Tuning a nanobody against a Methanobrevibacter metal-binding protein

A tyrosine, able both to offer a ring for packing and to form hydrogen bonds, stood out on the mostly helical site studied here. The target was a metal-binding protein from Methanobrevibacter, possibly a single domain of it, and the binder was a nanobody. All structures and outcomes were computed rather than measured, with each change judged by how a structure prediction model scored the interface.

Target sequence: MCDKIALVSCSGLSPLGLVVRAASVELALENENIVAACITEYSAQPNNCSPILDDAKIVTITGCTDDCASVILNDKDVNAIKNISADAIVKAYDLNPLDAVRLDDDGEKAVEILKKYILKELENI

Starting nanobody: DVQLVESGGGLVQPGGSLRLSCAASESISDDIELAWYRQGPGEQRELVAVILEDGSLRYADSVKGRFTISRDNAKNMVYLLMSNLRPEDTAVYYCNRLGLSPWGQGTQVTVSS

A model of the two together, with the target as the first chain:
């Protein structure tokens, strides 16, 4: 696949934020056409924007119900083609990650489920 | 992508029943997660019921025993049967592939005497 896909995530400090970061980074390491980007770097440092966000298909992954990554991207005139709510997925599988520093058992399960879901959605692009 | 369109909402009295329908634009394979969500006035969207990848069903605690999610693959339909409705069930209801944007227009359910 010649086209790059950017997984843009909220970098919150919650246990779910850790799950989202882990899933995004692991997918990027496992797939040469996927890059992981941190929305707070993009928000806090205007010159720290990756050029790849200008040319890539953007998929946002949020660990909160407020969809903060999409709000920040819209403020910079960047439109995502998909937005995935990690909260909705984790709750559907009755998982409750509790550790914000290291992945606990539910956190590890949530990462694997979220990665599988993301890959299925990317196949529809 | 599969398009999902919600219908069947309306005004109903407390204790009443209503069946919501979700029409898919094409066949959806059995291993695709399908869910109903709702968003009440001034509230965030919440999961109501889901058909998981393995076909198992899960419900929010607030609707267990009152709501039933089902699918009819021959008709490309997903349903939410709502029974014993309460005023707090008043919301716009959405059918979606487990948390994926963009969302449809939804269908309004109003439970009021």
């Amino acid at each position: 696949m010649c086209d790059k896909i950017a997984l843009v995530s909220c970098s919150g400090l919650s246990p779910l934020g850790l799950v989202v970061r882990a899933a995004s980074v692991e997918l990027a390491l496992e797939n040469e056409n996927i890059v992981a980007a941190c929305i707070t770097e993009y928000s806090a440092q205007p010159n720290n924007c990756s050029p790849i966000l200008d040319d890539a298909k953007i998929v946002t992954i949020t660990g909160c119900t407020d969809d903060c990554a999409s709000v920040i991207l819209n403020d910079k005139d960047v439109n995502a083609i998909k937005n995935i709510s990690a909260d909705a997925i984790v709750k559907a599988y009755d998982l409750n990650p509790l550790d914000a520093v290291r992945l606990d058992d539910d956190g590890e399960k949530a990462v694997e489920i979220l990665k599988k879901y993301i890959l299925k959605e990317l196949e529809n692009i | 992508d599969v398009q999902l369109v919600e219908s069947g909402g309306g005004l109903v009295q407390p204790g009443g029943s209503l069946r919501l329908s979700c029409a898919a634009s094409e066949s959806i394979s059995d291993d695709i997660e399908l869910a109903w969500y709702r968003q009440g006035p001034g509230e965030q969207r919440e999961l109501v019921a889901v058909i998981l990848e393995d076909g198992s069903l899960r419900y929010a605690d607030s609707v267990k025993g009152r709501f039933t999610i089902s699918r009819d693959n021959a008709k490309n339909m997903v349903y939410l049967l709502m029974s014993n409705l309460r005023p707090e069930d008043t919301a716009v209801y959405y059918c979606n592939r487990l948390g994926l944007s963009p969302w449809g227009q939804g269908t309004q359910v109003t439970v009021s005497s």

Residues are numbered sequentially along each chain, not by an antibody scheme. That tyrosine, target Y117, lay against CDR3 of the nanobody, which also reached a target strand at N83 and S85. CDR2 covered target A92 and Y93, while acidic residues in CDR1 and CDR2 paired with target K116 and K120. Each trial was compared with the reference, the best design up to that point, which was at first the starting nanobody.

Trial 1. R58->N, in CDR2, left predicted binding about the same. The arginine had packed against target D94, formed a salt bridge with it and hydrogen bonded to the backbone of target A92. Asparagine kept only the hydrogen bond, while binder V50 settled against A92. The salt bridge therefore seemed dispensable.

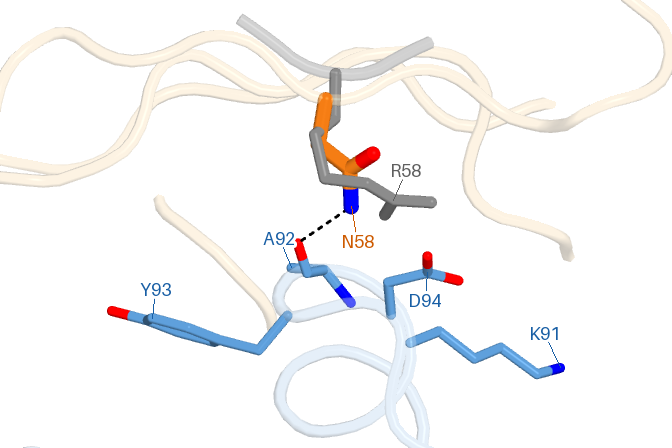
R58->N beside target K91, A92, Y93 and D94, with the old side chain in gray, the new one in orange and target residues in blue. In every panel, a dashed line is a polar contact in that particular model; the discussion ignores those that don't recur across predictions.

Trial 2. S29->D, in CDR1, came out level with the reference. Neither residue touched the target consistently, so the added charge had no evident partner. Elsewhere, a backbone hydrogen bond between binder R97 and target Y117 disappeared at no apparent cost.

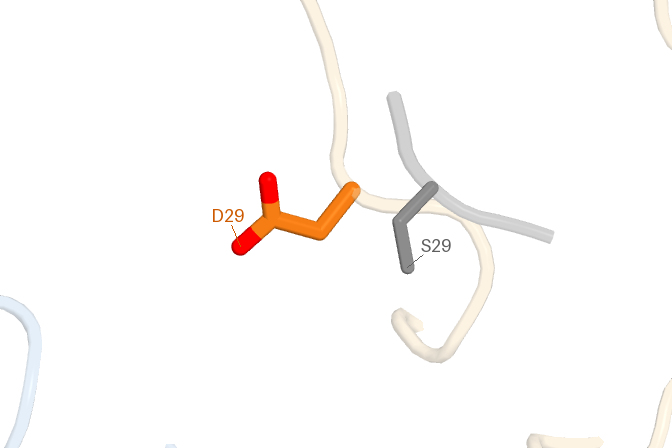
S29->D, with no target residue near enough to be drawn.

Trial 3. V50->L, in CDR2, was predicted to bind worse. Valine had only grazed target A92, and with leucine the model could not place the nanobody reliably. That slight original contact did little to explain the loss.

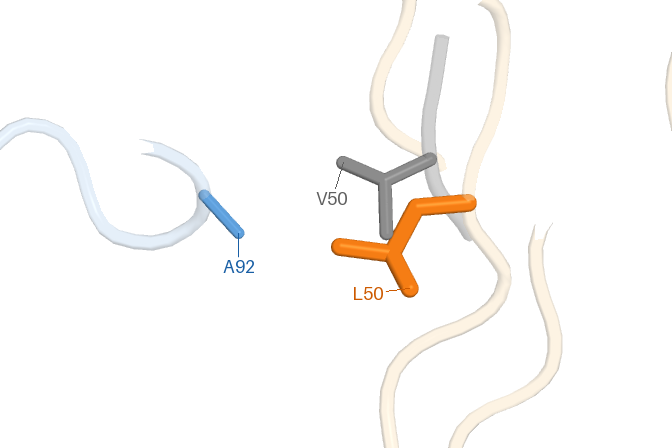
V50->L next to target A92.

Trial 4. L98->I, in CDR3, made no real difference to the score. Leucine had rested against target I89, A92 and Y117, with a backbone hydrogen bond to Y117. Isoleucine kept all but the packing on Y117, though a few contacts elsewhere lapsed, including the salt bridge from binder E33 to target K120. This hydrophobic patch apparently accepted either isomer.

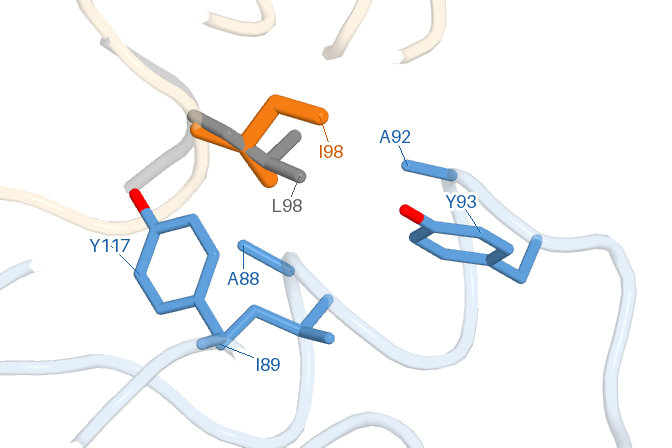
L98->I among target A88, I89, A92, Y93 and Y117.

Trial 5. D31->Y and E33->W in CDR1, together with V50->L and R58->I in CDR2, came out far behind in the prediction. No dependable binding arrangement emerged. The set removed the side chains that linked binder E33 to target Y93 and K120, and binder R58 to target A92 and D94. V50->L had already been unfavorable alone, but the larger loss could not be assigned to any one replacement.

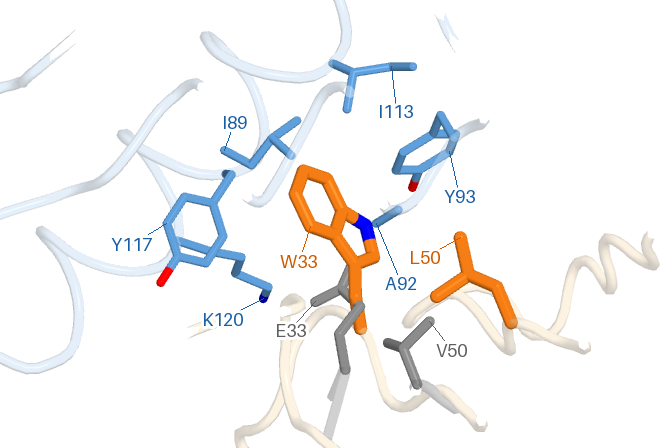
E33->W and V50->L with target I89, A92, Y93, I113, Y117 and K120.

Trial 6. L98->Y was expected to give a much weaker binder. The leucine's fit against target I89, A92 and Y117 gave way to an uncertain complex. A rigid phenol ring was probably too bulky for a space that had accommodated leucine and isoleucine.

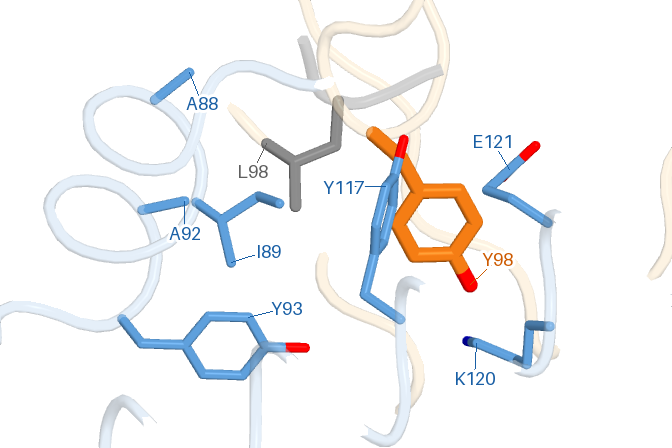
L98->Y, overlaid on the earlier design's pose, with target A88, I89, A92, Y93, Y117, K120 and E121.

Trial 7. For L98->K, the predicted effect was strongly negative, and the model found no convincing way to dock the nanobody. Lysine brought a charge to the place where leucine had met the nonpolar surfaces of target I89 and A92. Shielding that charge from water would likely be costly.

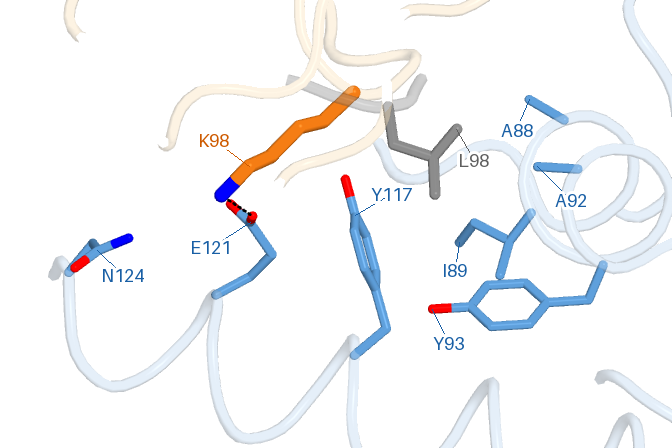
L98->K with target A88, I89, A92, Y93, Y117, E121 and N124.

Trial 8. L100->K, in CDR3, was inferior by the score. Leucine had lain against target K82 and E121, whereas the lysine variant had no well-defined pose. Although a lysine might have paired with E121, repulsion from K82 or the loss of leucine's packing may have mattered more.

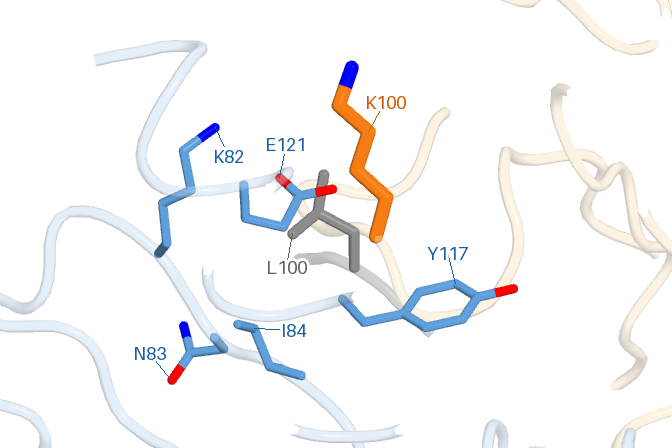
L100->K near target K82, N83, I84, Y117 and E121.

Trial 9. With R58->L, the design fell behind in the prediction, and its placement became unreliable. Arginine and asparagine could both donate a hydrogen bond to the backbone of target A92, but a leucine side chain cannot. Read alongside trial 1, this suggested that a polar donor mattered more here than the charge pairing with target D94.

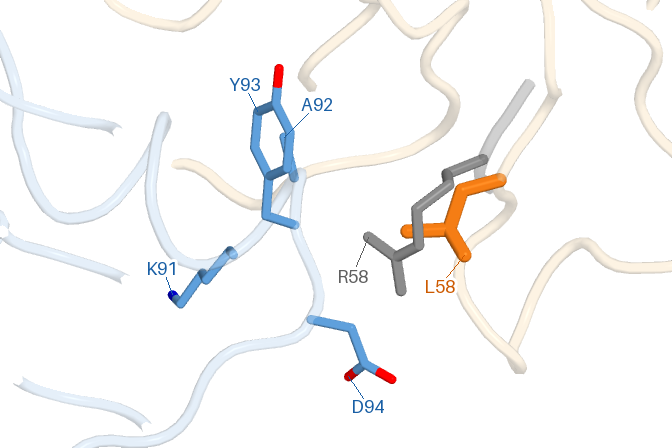
R58->L beside target K91, A92, Y93 and D94.

Trial 10. L98->R was predicted to bind far worse. No trustworthy complex remained to inspect, but the result echoed that for lysine. A long, charged side chain seemed a poor substitute for leucine against target I89, A92 and Y117.

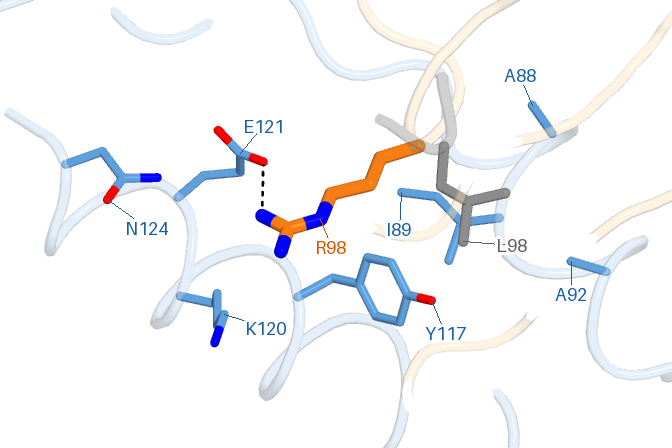
L98->R with target A88, I89, A92, Y117, K120, E121 and N124.

Trial 11. The predicted effect of E33->V was neutral. Glutamate had hydrogen bonded to target Y93 and formed a salt bridge with target K120, while valine merely brushed Y93. Other binder residues appeared to compensate: D31 paired with K120, and E53 left target K116 and K120 to pack against Y93 and hydrogen bond to it.

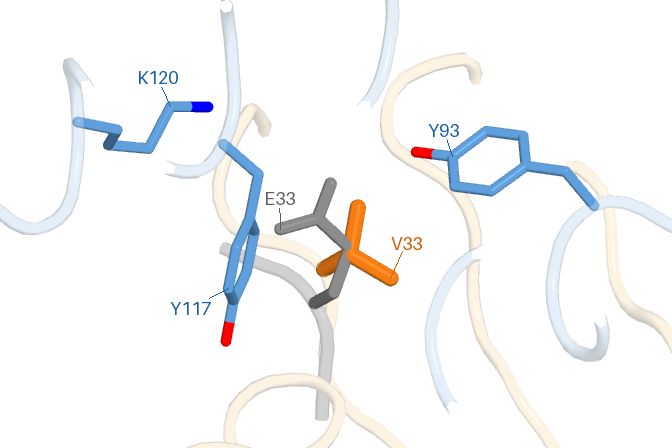
E33->V near target Y93, Y117 and K120.

Trial 12. L98->F proved markedly inferior by the score. Phenylalanine is hydrophobic, yet it yielded no credible pose in place of leucine's contacts with target I89, A92 and Y117. Together with the tyrosine result, this implied that the patch selected for size and shape as well as nonpolar character.

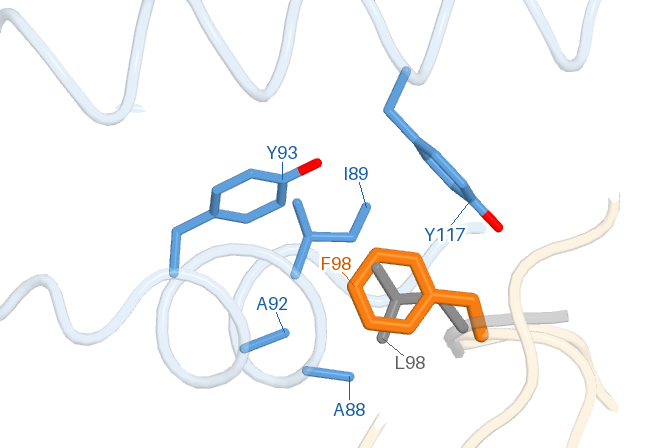
L98->F among target A88, I89, A92, Y93 and Y117.

Trial 13. E53->K, in CDR2, was expected to make a weaker binder, and the model no longer settled on a complex. Glutamate had formed salt bridges with target K116 and K120. Because those had lapsed harmlessly in trial 11, placing a positive charge near two lysines was the likelier problem.

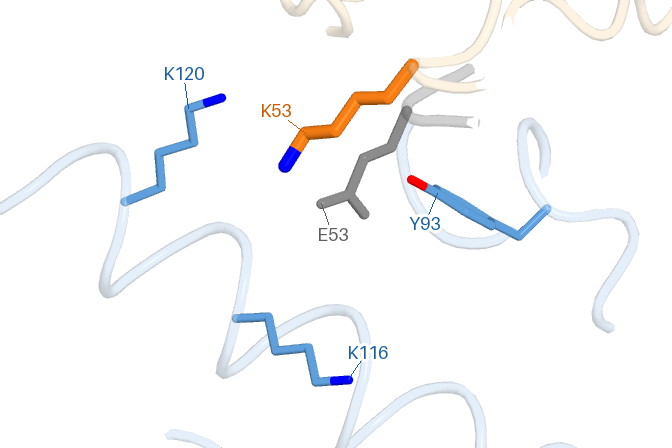
E53->K near target Y93, K116 and K120.

Trial 14. S101->L, in CDR3, came out far ahead in the prediction. Serine had touched target N83 and shared a backbone-to-backbone hydrogen bond with it. Leucine preserved both and extended the packing to target D67, I84 and S85, which plausibly secured the loop against the strand. In the binder framework, R45 gained a backbone hydrogen bond with target K91 and W103 met target A88, although the salt bridges from binder E33 to target K120 and binder E53 to target K116 were lost. This design became the reference.

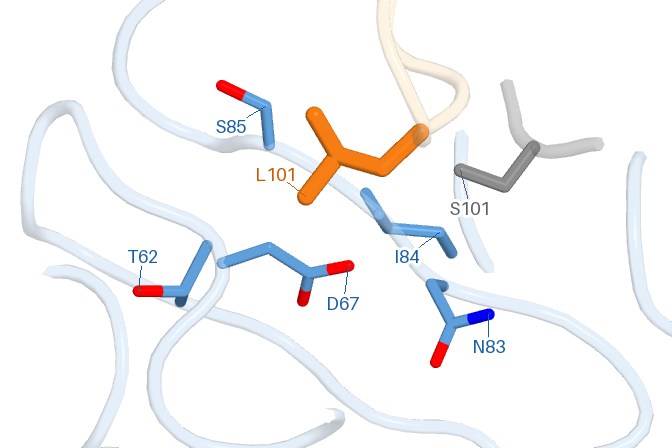
S101->L with target T62, D67, N83, I84 and S85.

Trial 15. V50->W was predicted to bind better than the new reference. Where valine had scarcely reached target A92, tryptophan packed against it and hydrogen bonded to its backbone. The indole offers a flat face and an NH donor, both absent from the leucine of trial 3, which may explain the contrast, though the backgrounds also differed. Binder E53 regained target K116, while a few contacts lapsed, including that of binder L101 with target I84. W50 was carried forward with L101.

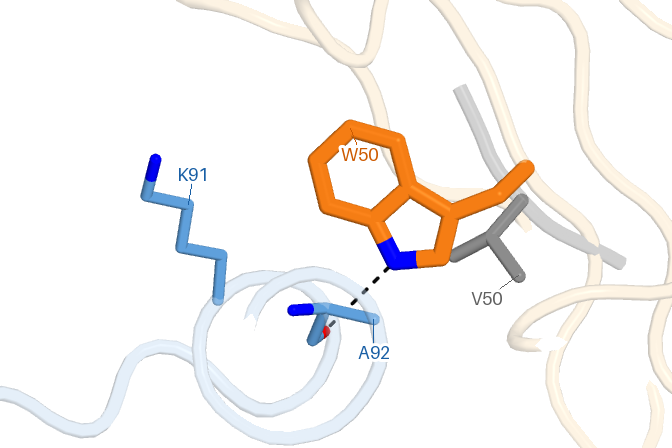
V50->W beside target K91 and A92.

Trial 16. The combination of L34->M in CDR1, E53->D in CDR2, and G99->A and P102->S in CDR3 was superior by the score. A99 kept glycine's backbone pairing with target S85, added packing against target I89 and Y117, and made a backbone hydrogen bond to Y117 as binder L98 lost its own. The shorter D53 traded salt bridges with target K116 and K120 for packing and hydrogen bonds with target Y93, while binder E33 recovered K120. Positions 34 and 102 made no lasting target contact before or after. No replacement was tested alone, so the credit belonged to the group, and all four entered the reference.

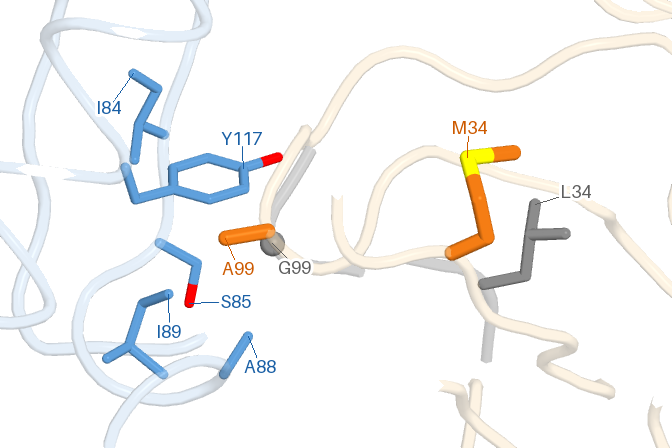
G99->A and L34->M with target I84, S85, A88, I89 and Y117.

Trial 17. R97->Y, in CDR3, left the prediction essentially unchanged. Arginine had packed against target E121 and formed a salt bridge with it, but also sat near the like charge of target K82. Tyrosine kept just the packing, so losing an attraction and a repulsion may have balanced out. Binder L100 also shifted from E121 toward target K82 and Y117. The reference retained R97.

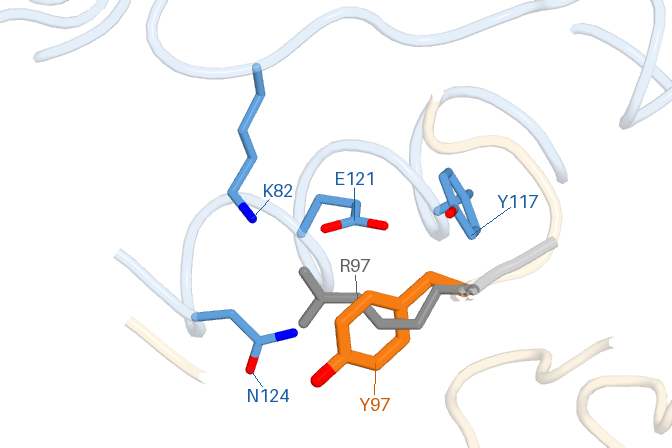
R97->Y near target K82, Y117, E121 and N124.

The best design overall was that of trial 16, carrying L34->M, V50->W, E53->D, G99->A, S101->L and P102->S. It was predicted to bind far better than the starting nanobody, and its interface was modelled with confidence.

Final nanobody: DVQLVESGGGLVQPGGSLRLSCAASESISDDIEMAWYRQGPGEQRELVAWILDDGSLRYADSVKGRFTISRDNAKNMVYLLMSNLRPEDTAVYYCNRLALLSWGQGTQVTVSS

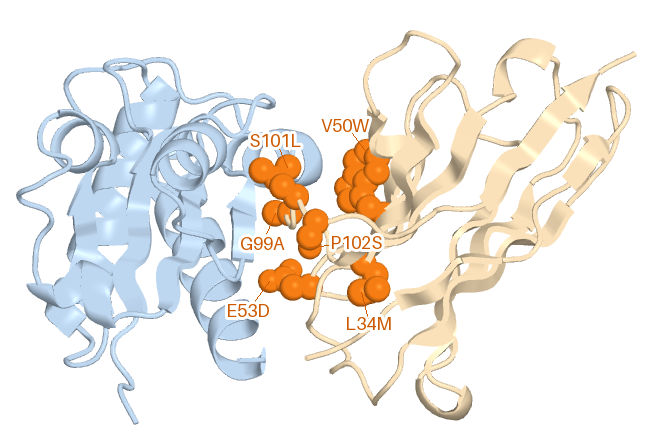
The whole final complex, with the target in pale blue, the nanobody in pale orange and side chains that differ from the start as orange spheres.

For this target, the predictions favored a CDR3 that paired its backbone with target N83 and S85, with leucine at binder position 101 packing along that strand. Binder position 98 called for a branched aliphatic side chain, leucine or isoleucine, near target I89 and A92. Tryptophan at binder position 50 suited A92 by combining packing with a hydrogen bond. Alanine at binder position 99, against target I89 and Y117, and aspartate at 53, against target Y93, were supported only as part of a group. Individual salt bridges from binder positions 33, 58 and 97 appeared negotiable. The predictions argued against aromatic or positively charged side chains at binder position 98, lysine at 53 or 100, and, at least in the starting background, leucine at 50 or 58.